A binder for this site had to cover a surface of mixed chemistry, on which aliphatic side chains and tyrosine rings lay among amides, hydroxyls and charged groups. Burying nonpolar surface is generally rewarding, but any polar group covered along with it needs a partner to replace the water it loses. The target was a lanthionine synthetase LanC family protein from Bacteroides fragilis, possibly a single domain of it, and the binder was a helical miniprotein of 89 residues.

Target sequence: MISDTTIRKLVDYISLNACSVNSSGLYNGKSGISLALFETAKCLQDTEIEDKAFSLFQESLIRKTNDYGFENGMSGIGYVLIYLITNKLIDADFEDLFGDQREAIIKHFENIDKQPDKLLVSYKIIYFLFVLDKLQKQDERLYSIIK

Starting binder sequence: MSDFFEIFLERASSGDSSLITLVAAALLGGIVMSRDGEGDKEEVQRFFDKMEDRIKEKSEEESEDSDDRDDELLELLEEFKDEVLEELS

Predicted structure:
């Protein structure tokens, strides 16, 4: 059995320092860090940790970026939101929180799939779009991009 | 869900991630691997060894005179690793 004391000390370290994180992205930013805190809150059934995780994730949504990528950009942030909603970690409406960003992502990648040297980038973004497709009832633009 | 966590944990531990990101990745990795008994002990050992090496390296790059906190953090991660290993069967 994992000790609550050990986990809570790790959470305290992260929470004390999370406000100084300037990036919003999945791999090295607020949305990724919030994901770790959300899973910890679920494990401990602790609403105080959940509130901290949600505040950090909201900060990641407020910052504007022109990075559409999965690792540090909008697609990664969107993936975290989809994960949180589908796993019932938050009660939120994806369209209200991320609808404009979803449209920008789709339009961006409708144009990129015409550039063969972008195949590796497209693969990572196709994963996000595939998860989006499961959520959004077969948007035809997503089928075009995924194929 | 485990495919997403594996990708996230690999990238967080392999990049030029901040100390805070590395600690968060170690916490998440430990929770995920102990949940439902999905990880094996060798994978957990390799993961925590990698994370602790990265955290030590990053801490030394950023250290001024905060070495006591860094030692305490690494000891905490070792304790967490041992608890995760005990959850696996």
């Amino acid at each position: 059995m994992i000790s609550d004391t050990t986990i809570r000390k790790l959470v305290d370290y992260i929470s004390l320092n999370a406000c100084s994180v300037n990036s919003s992205g999945l791999y090295n930013g607020k949305s990724g860090i919030s994901l770790a805190l959300f899973e910890t809150a679920k494990c401990l059934q602790d609403t105080e940790i959940e509130d901290k995780a949600f505040s950090l994730f909201q900060e990641s949504l407020i910052r504007k970026t022109n990075d559409y990528g999965f690792e540090n950009g909008m697609s990664g942030i969107g993936y975290v939101l989809i994960y949180l909603i589908t796993n019932k970690l938050i009660d939120a409406d994806f369209e209200d929180l991320f609808g404009d960003q979803r449209e920008a992502i789709i339009k961006h990648f409708e144009n990129i799939d015409k550039q063969p040297d972008k195949l590796l980038v497209s693969y990572k973004i196709i994963y996000f779009l595939f998860v989006l497709d499961k959520l959004q009832k077969q948007d035809e633009r997503l089928y075009s991009i995924i194929k | 869900m485990s495919d997403f966590f594996e990708i996230f944990l690999e990238r967080a531990s392999s990049g030029d991630s901040s100390l805070i990101t590395l600690v968060a990745a170690a916490l998440l990795g430990g929770i995920v691997m102990s949940r439902d008994g999905e990880g094996d002990k060798e994978e957990v050992q390799r993961f925590f060894d990698k994370m602790e090496d990265r955290i030590k390296e990053k801490s030394e790059e950023e250290s001024e005179d905060s070495d006591d906190r860094d030692d305490e953090l690494l000891e905490l991660l070792e304790e967490f690793k041992d608890e995760v290993l005990e959850e696996l069967s």

Nothing was measured: the structures were modelled, and every effect on binding was a judgment computed from the predicted interface.

In the starting model, the binder's second helix lay across target Leu10, Ile14, Ile33, Ala36 and Thr40, while its fourth followed the target's N-terminal segment. The first helix met target Leu26 and Tyr27, and the loop after it reached target Asn28. Each mutant was built on, and compared with, the best design so far, called the template.

The first mutant, F8E+A12R, was predicted to be neutral. Binder Phe8 had rested against target Leu26 and Tyr27, whereas glutamate found no stable partner, and Arg12 only grazed target Lys124. The ring's contacts therefore seemed dispensable, and the template was kept.

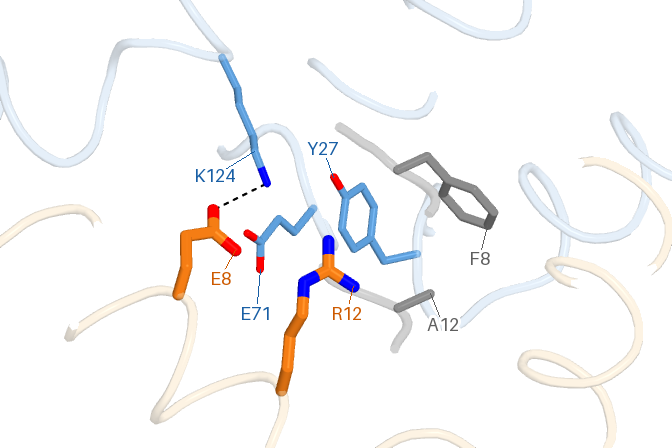
F8E+A12R is shown near target Tyr27, Glu71 and Lys124, with the old binder laid onto the new pose, old side chains gray, new ones orange and target residues blue. These views use one predicted model apiece and draw its polar contacts as dashes; the text counts only contacts that most of the models share.

S34A+F80Y likewise left predicted affinity essentially unchanged. Binder Ala34 made fuller contact with target Ile2 than serine had, and Tyr80 covered target Ile2, Thr6, Ile7 and Leu10 just as phenylalanine did. The added hydroxyl was apparently tolerated without contributing.

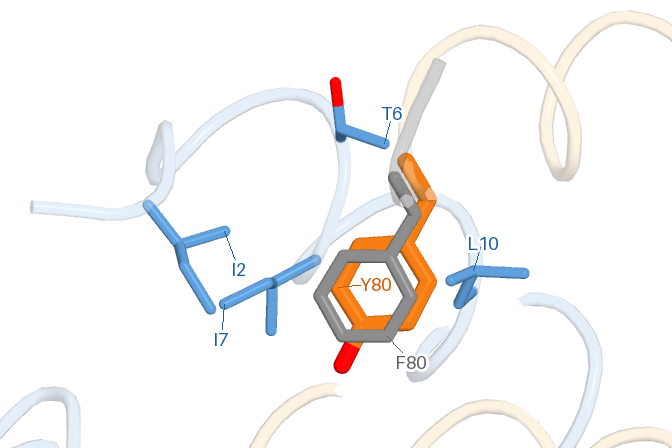
F80Y is shown with target Ile2, Thr6, Ile7 and Leu10.

S17Y+E83S was expected to enhance affinity and became the template. In the binder's loop, Ser17 had scarcely reached target Tyr27 and Asn28, but tyrosine lay against both and hydrogen-bonded to target Glu71. Binder Ser83 gave up glutamate's hydrogen bond to target Thr6 while keeping one to the backbone of target Ser3. The new aromatic surface was a plausible source of the gain, although neither mutation was tested alone.

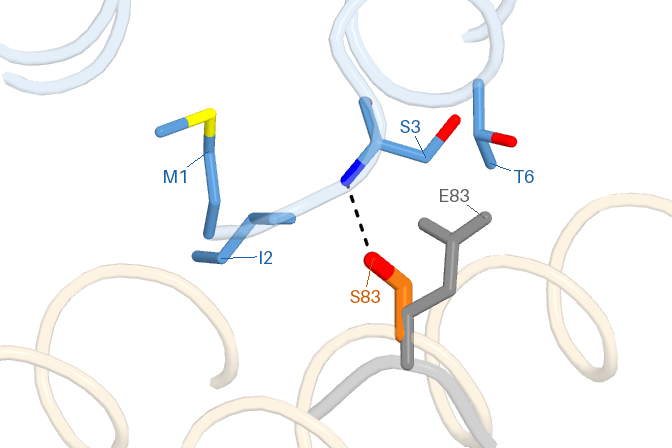
E83S is shown with target Met1, Ile2, Ser3 and Thr6.

I20R+S83H was predicted to bind far worse. Binder Ile20 had touched target Tyr13, Asn17 and Val21; arginine instead reached the backbone of target Ile14 and Leu16, bringing a charge alongside target Ile33. Binder His83 lost the hydrogen bond to target Ser3, and the whole pose shifted. A long, charged side chain probably suited the largely nonpolar site at position 20 poorly, though histidine may have shared the cost.

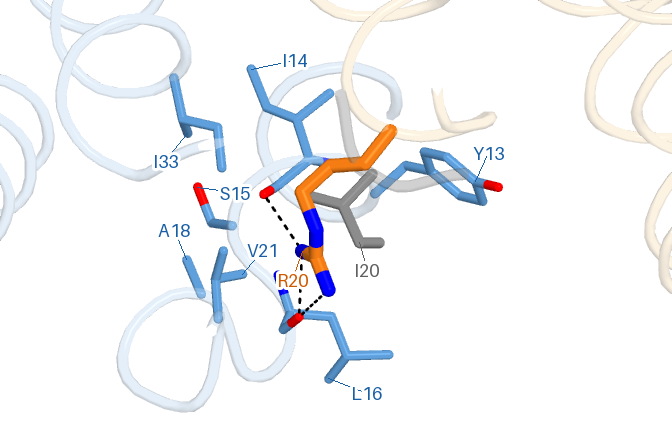
I20R is shown among target Tyr13, Ile14, Leu16, Val21 and Ile33.

F8L+S18N came out level with the template in the prediction. Binder Asn18 retained serine's hydrogen bonding to target Asn28 and added a bond to that residue's backbone. Meanwhile Leu8 lost the ring's contacts with target Leu26 and Tyr27, and binder Tyr17 released target Glu71. These changes may have cancelled, or each may have mattered little.

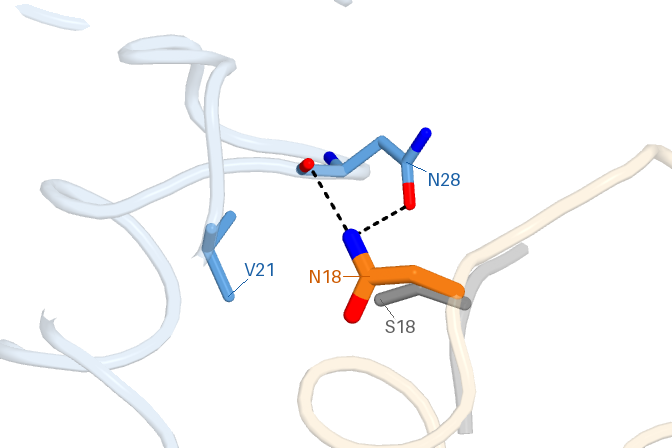
S18N is shown with target Val21 and Asn28.

L27N+E87R was computed to be strongly unfavorable. Binder Leu27 had sat against target Leu10 and Ile14, and asparagine exchanged those contacts for a hydrogen bond to target Thr40. Near the binder's C-terminus, Arg87 touched target Ile2 but lost glutamate's bond to the backbone of target Met1. An amide in a hydrophobic pocket and a reversed charge near the target's amino terminus were both credible liabilities.

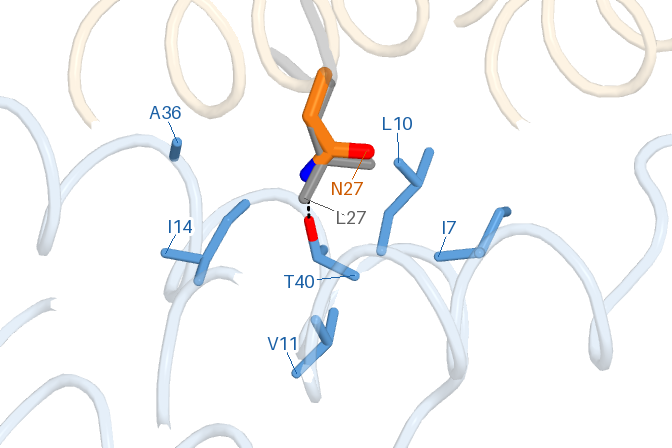
L27N is shown with target Leu10, Ile14, Ala36 and Thr40.

For F8Y+R11H, no appreciable change in binding was predicted. Binder Tyr8 preserved the contacts with target Leu26 and Tyr27. His11 stayed against target Tyr27 and replaced arginine's salt bridge to target Glu71 with a hydrogen bond to target Lys124, suggesting that this position could accept different polar partners.

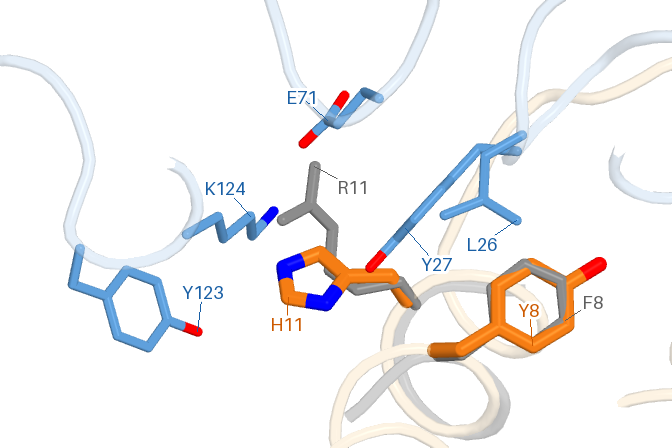
F8Y+R11H is shown with target Leu26, Tyr27, Glu71 and Lys124.

F5M+L28R was also computed to be neutral. Binder Met5 lost phenylalanine's contact with target Tyr83, while Arg28 lay along target Leu35, Ala36 and Glu39 as leucine had. Arginine's aliphatic stem presumably stood in for leucine, and no salt bridge to that glutamate appeared.

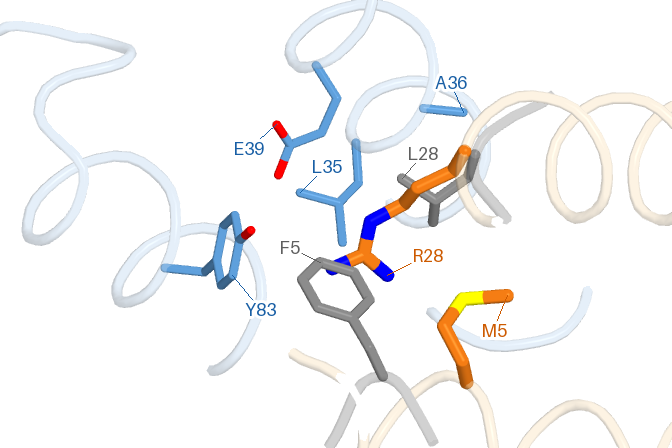
F5M+L28R is shown with target Leu35, Ala36, Glu39 and Tyr83.

I7T+E87D was expected neither to enhance nor to reduce affinity. Binder Thr7 settled against target Tyr27, which isoleucine had only brushed, although binder Phe4 and Phe5 lost aromatic neighbors. Asp87 kept the bond to the backbone of target Met1, so a shorter acid seemed to serve as well as glutamate.

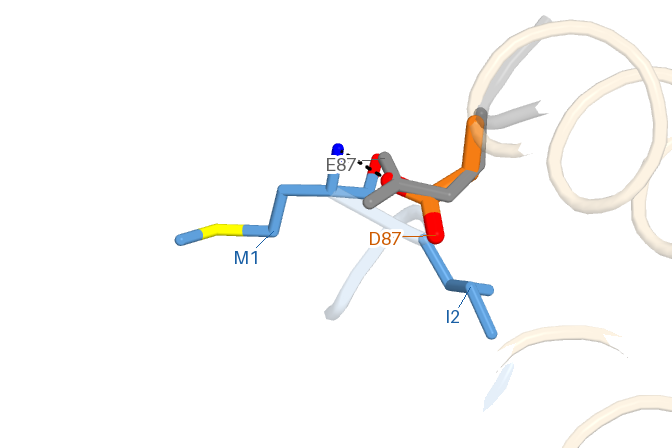
E87D is shown with target Met1 and Ile2.

Y17F+I20M came out behind in the prediction. Without its hydroxyl, binder residue 17 could not hydrogen-bond to target Glu71, and it also left target Asn28. The Glu71 bond had vanished in neutral mutants too, making it an insufficient explanation. Binder Met20 kept isoleucine's partners and added target Ile14, but its greater flexibility may have carried a cost.

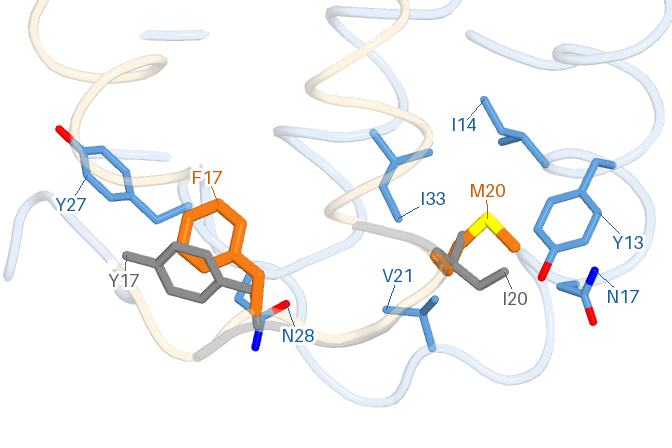
Y17F+I20M is shown with target Ile14, Val21, Tyr27 and Asn28.

A24L+E87S was predicted to be highly deleterious. Binder Ala24 had faced target Ile33, and leucine reached target Ile14 and Ala36 as well. More contact need not mean a better fit, since extra bulk where helices approach closely can strain their packing. Binder Ser87 also lost the bond to the backbone of target Met1, so crowding was only one possible cause.

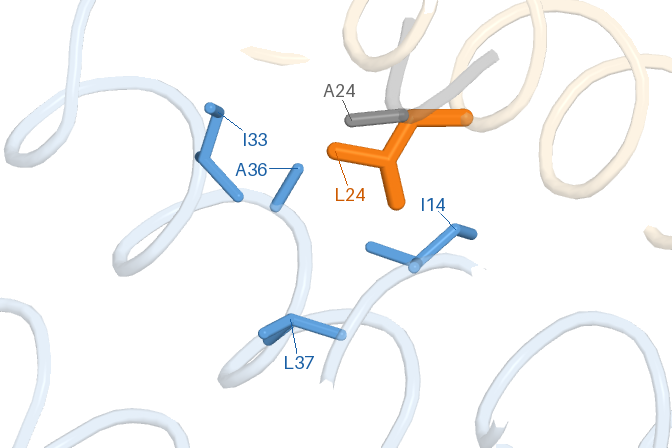
A24L is shown with target Ile14, Ile33, Ala36 and Leu37.

L27F+L73Q was expected to reduce affinity sharply. Binder Phe27 extended beyond leucine's partners to target Ile7, Val11 and Thr40, while Gln73 remained against target Tyr13, as leucine had been. The pose shifted, and binder Ser34 and Leu76 lost touch with target Ile2 and Thr6, respectively, as might happen if the ring were too large for its pocket.

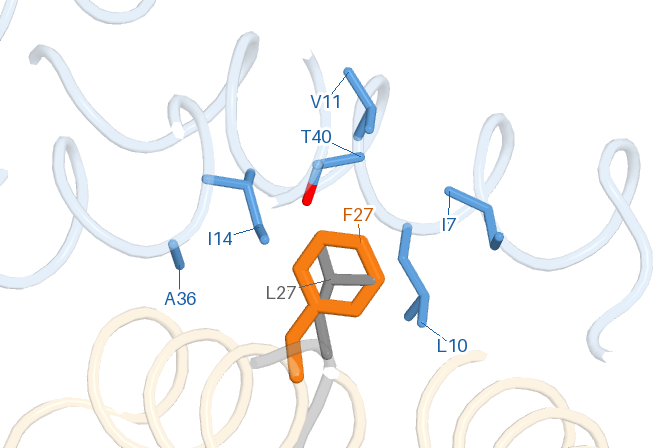
L27F is shown with target Ile7, Leu10, Val11, Ile14 and Thr40.

F8A+L28F was predicted to bind worse. Binder Ala8 lost target Leu26 and Tyr27, but similar losses had been tolerated before. Binder Phe28 kept leucine's partners and reached target Tyr83, which binder Phe5 no longer touched, and the salt bridge from binder Arg11 to target Glu71 disappeared. The rigid ring may have disturbed the neighboring first helix in a way that flexible arginine had not.

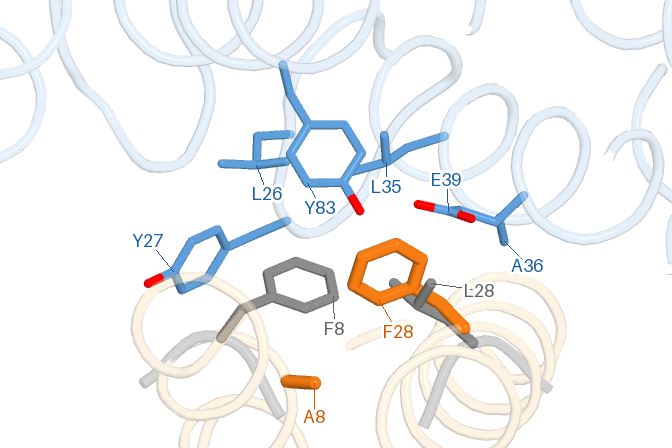
F8A+L28F is shown with target Leu26, Tyr27, Leu35, Glu39 and Tyr83.

The computed effect of D49E+K58Q was negligible. Both positions lay on the binder's third helix and had no persistent contact with the target before or after. Some first-helix contacts changed nonetheless, a hint that these varied readily between models.

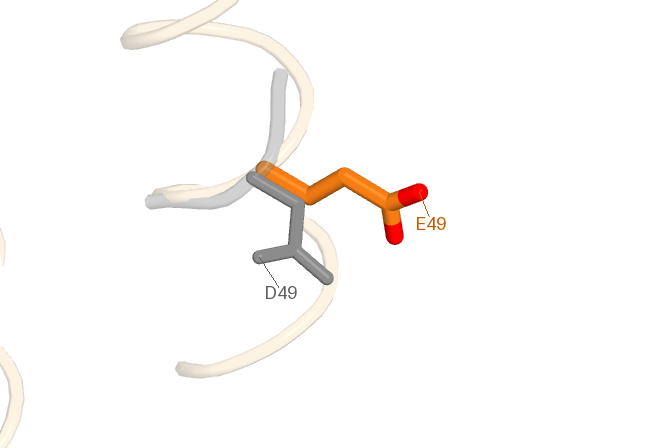
D49E is shown with no target residue close enough to be drawn.

S18N+I20V came out ahead in the prediction and was adopted as the template. Binder Asn18 again added a hydrogen bond to the backbone of target Asn28, although binder Thr21 lost its bond to that residue. Val20 left target Tyr13, kept target Asn17 and Val21, and gained target Ile14 and Ile33. Because S18N had been neutral alongside F8L, the compact valine may have made the difference, but the two mutations could also have cooperated.

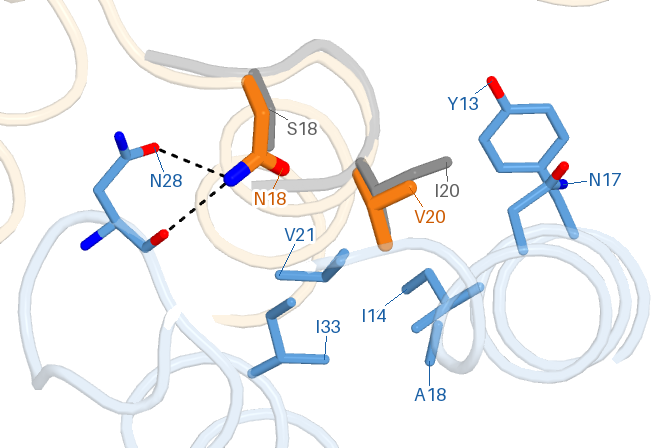
S18N+I20V is shown with target Ile14, Asn17, Val21, Asn28 and Ile33.

On this template, I31V+L77I was computed to be unfavorable. Binder Ile31 had rested on target Thr40, whereas the shorter valine touched target Glu39 and Cys43 instead. Binder residue 77 was at the margin of target Leu10 in either form. The lost cover over the threonine could explain the result, as could isoleucine's weaker preference for a helix.

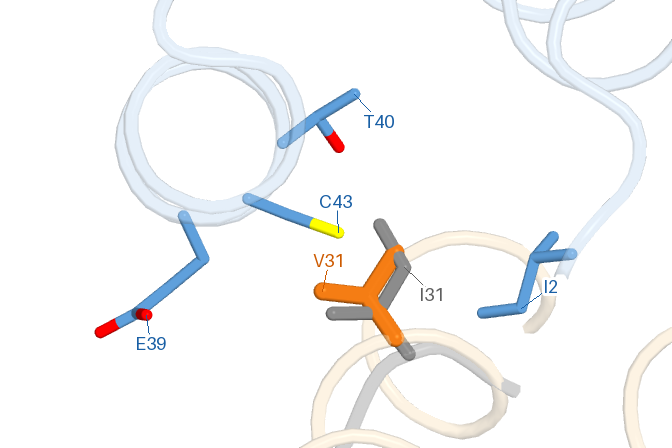
I31V is shown with target Ile2, Glu39, Thr40 and Cys43.

Y17N+E87A was predicted to be deleterious. Binder Asn17 still touched target Asn28 and hydrogen-bonded to the backbone of target Tyr27, but lacked the ring that had lain against that tyrosine. Binder Ala87 touched target Met1 without bonding to its backbone. Either loss could have been responsible.

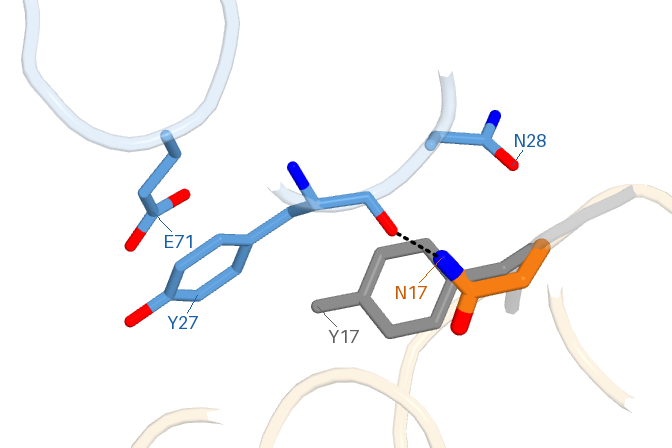
Y17N is shown with target Tyr27, Asn28 and Glu71.

F5L+A12V was predicted to bind about as well as the template, which was retained. Binder Leu5 maintained phenylalanine's contact with target Tyr83, and Val12 reached target Tyr27, where alanine had made no lasting contact. Modest changes in nonpolar surface on the first helix again appeared to matter little.

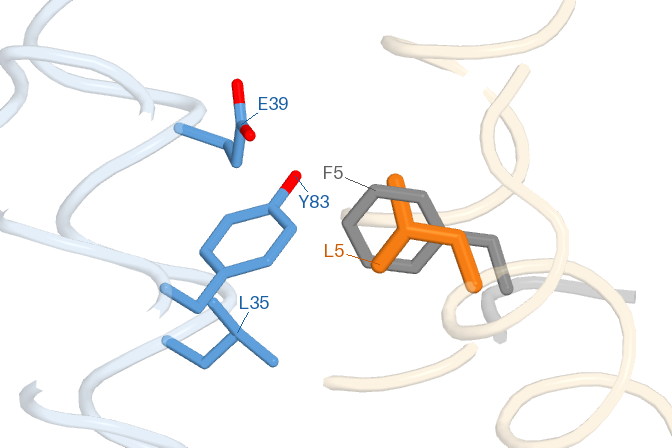
F5L is shown with target Leu35, Glu39 and Tyr83.

L27F+I31L came out far behind in the prediction. Binder Leu31 kept isoleucine's contact with target Thr40, while Phe27 again spread to target Ile7, Val11 and Ile14. Binder Phe80 lost target Ile7, and binder Ser83 lost its bond to target Ser3. A large penalty with two different partner mutations pointed to the ring at position 27, which probably wedged the surrounding contacts apart.

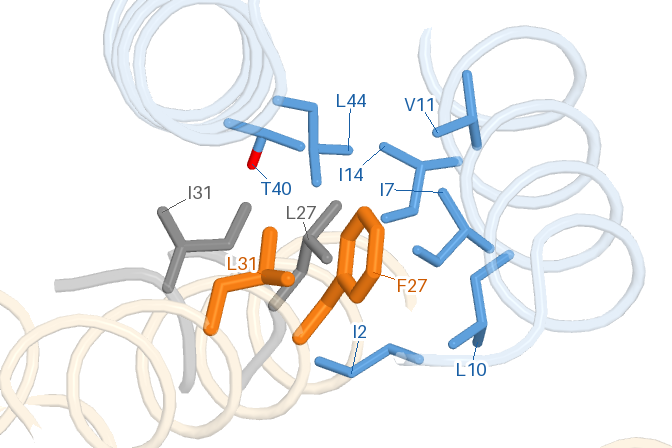
L27F+I31L is shown with target Ile7, Leu10, Val11, Ile14 and Thr40.

The best design overall therefore carried S17Y+S18N+I20V+E83S. It was predicted to bind far better than the starting design, and its interface was modelled with confidence.

Final binder sequence: MSDFFEIFLERASSGDYNLVTLVAAALLGGIVMSRDGEGDKEEVQRFFDKMEDRIKEKSEEESEDSDDRDDELLELLEEFKDSVLEELS

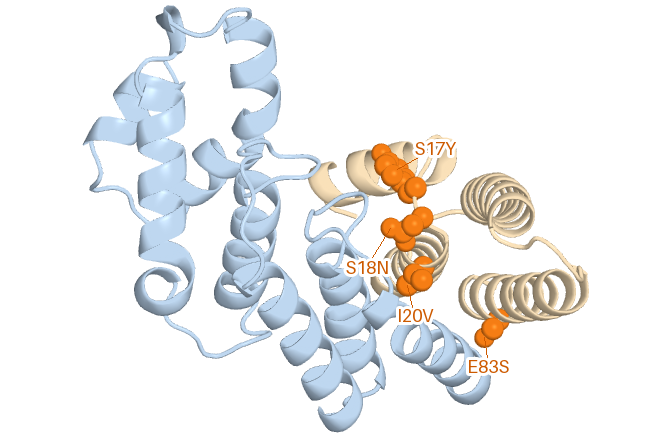
The final complex is shown with the target pale blue, the binder pale orange and side chains that differ from the start as orange spheres.

Taken together, the predictions favored closely sized nonpolar side chains along the binder's second helix: valine at 20 against target Ile14, Val21 and Ile33, alanine at 24 over target Ile33, leucine at 27 against target Leu10 and Thr40, and isoleucine at 31 on that threonine. In the binder's loop they favored tyrosine at 17 beside target Tyr27, with asparagine at 18 hydrogen-bonded to target Asn28. The fourth helix suited an aromatic ring at 80 over the target's N-terminal segment, serine at 83 and an acid at 87, the last two bonding to the target's backbone. The first helix was comparatively permissive.

Because mutations came in pairs, these assignments remained inferences. The predictions argued against long or charged side chains at binder position 20, added bulk at 24, an amide or ring at 27, a ring at 28, shortening at 31, and loss of the tyrosine at 17 or the acid at 87. Across the center of this site, they favored a side chain that fitted over one that merely touched more of the target.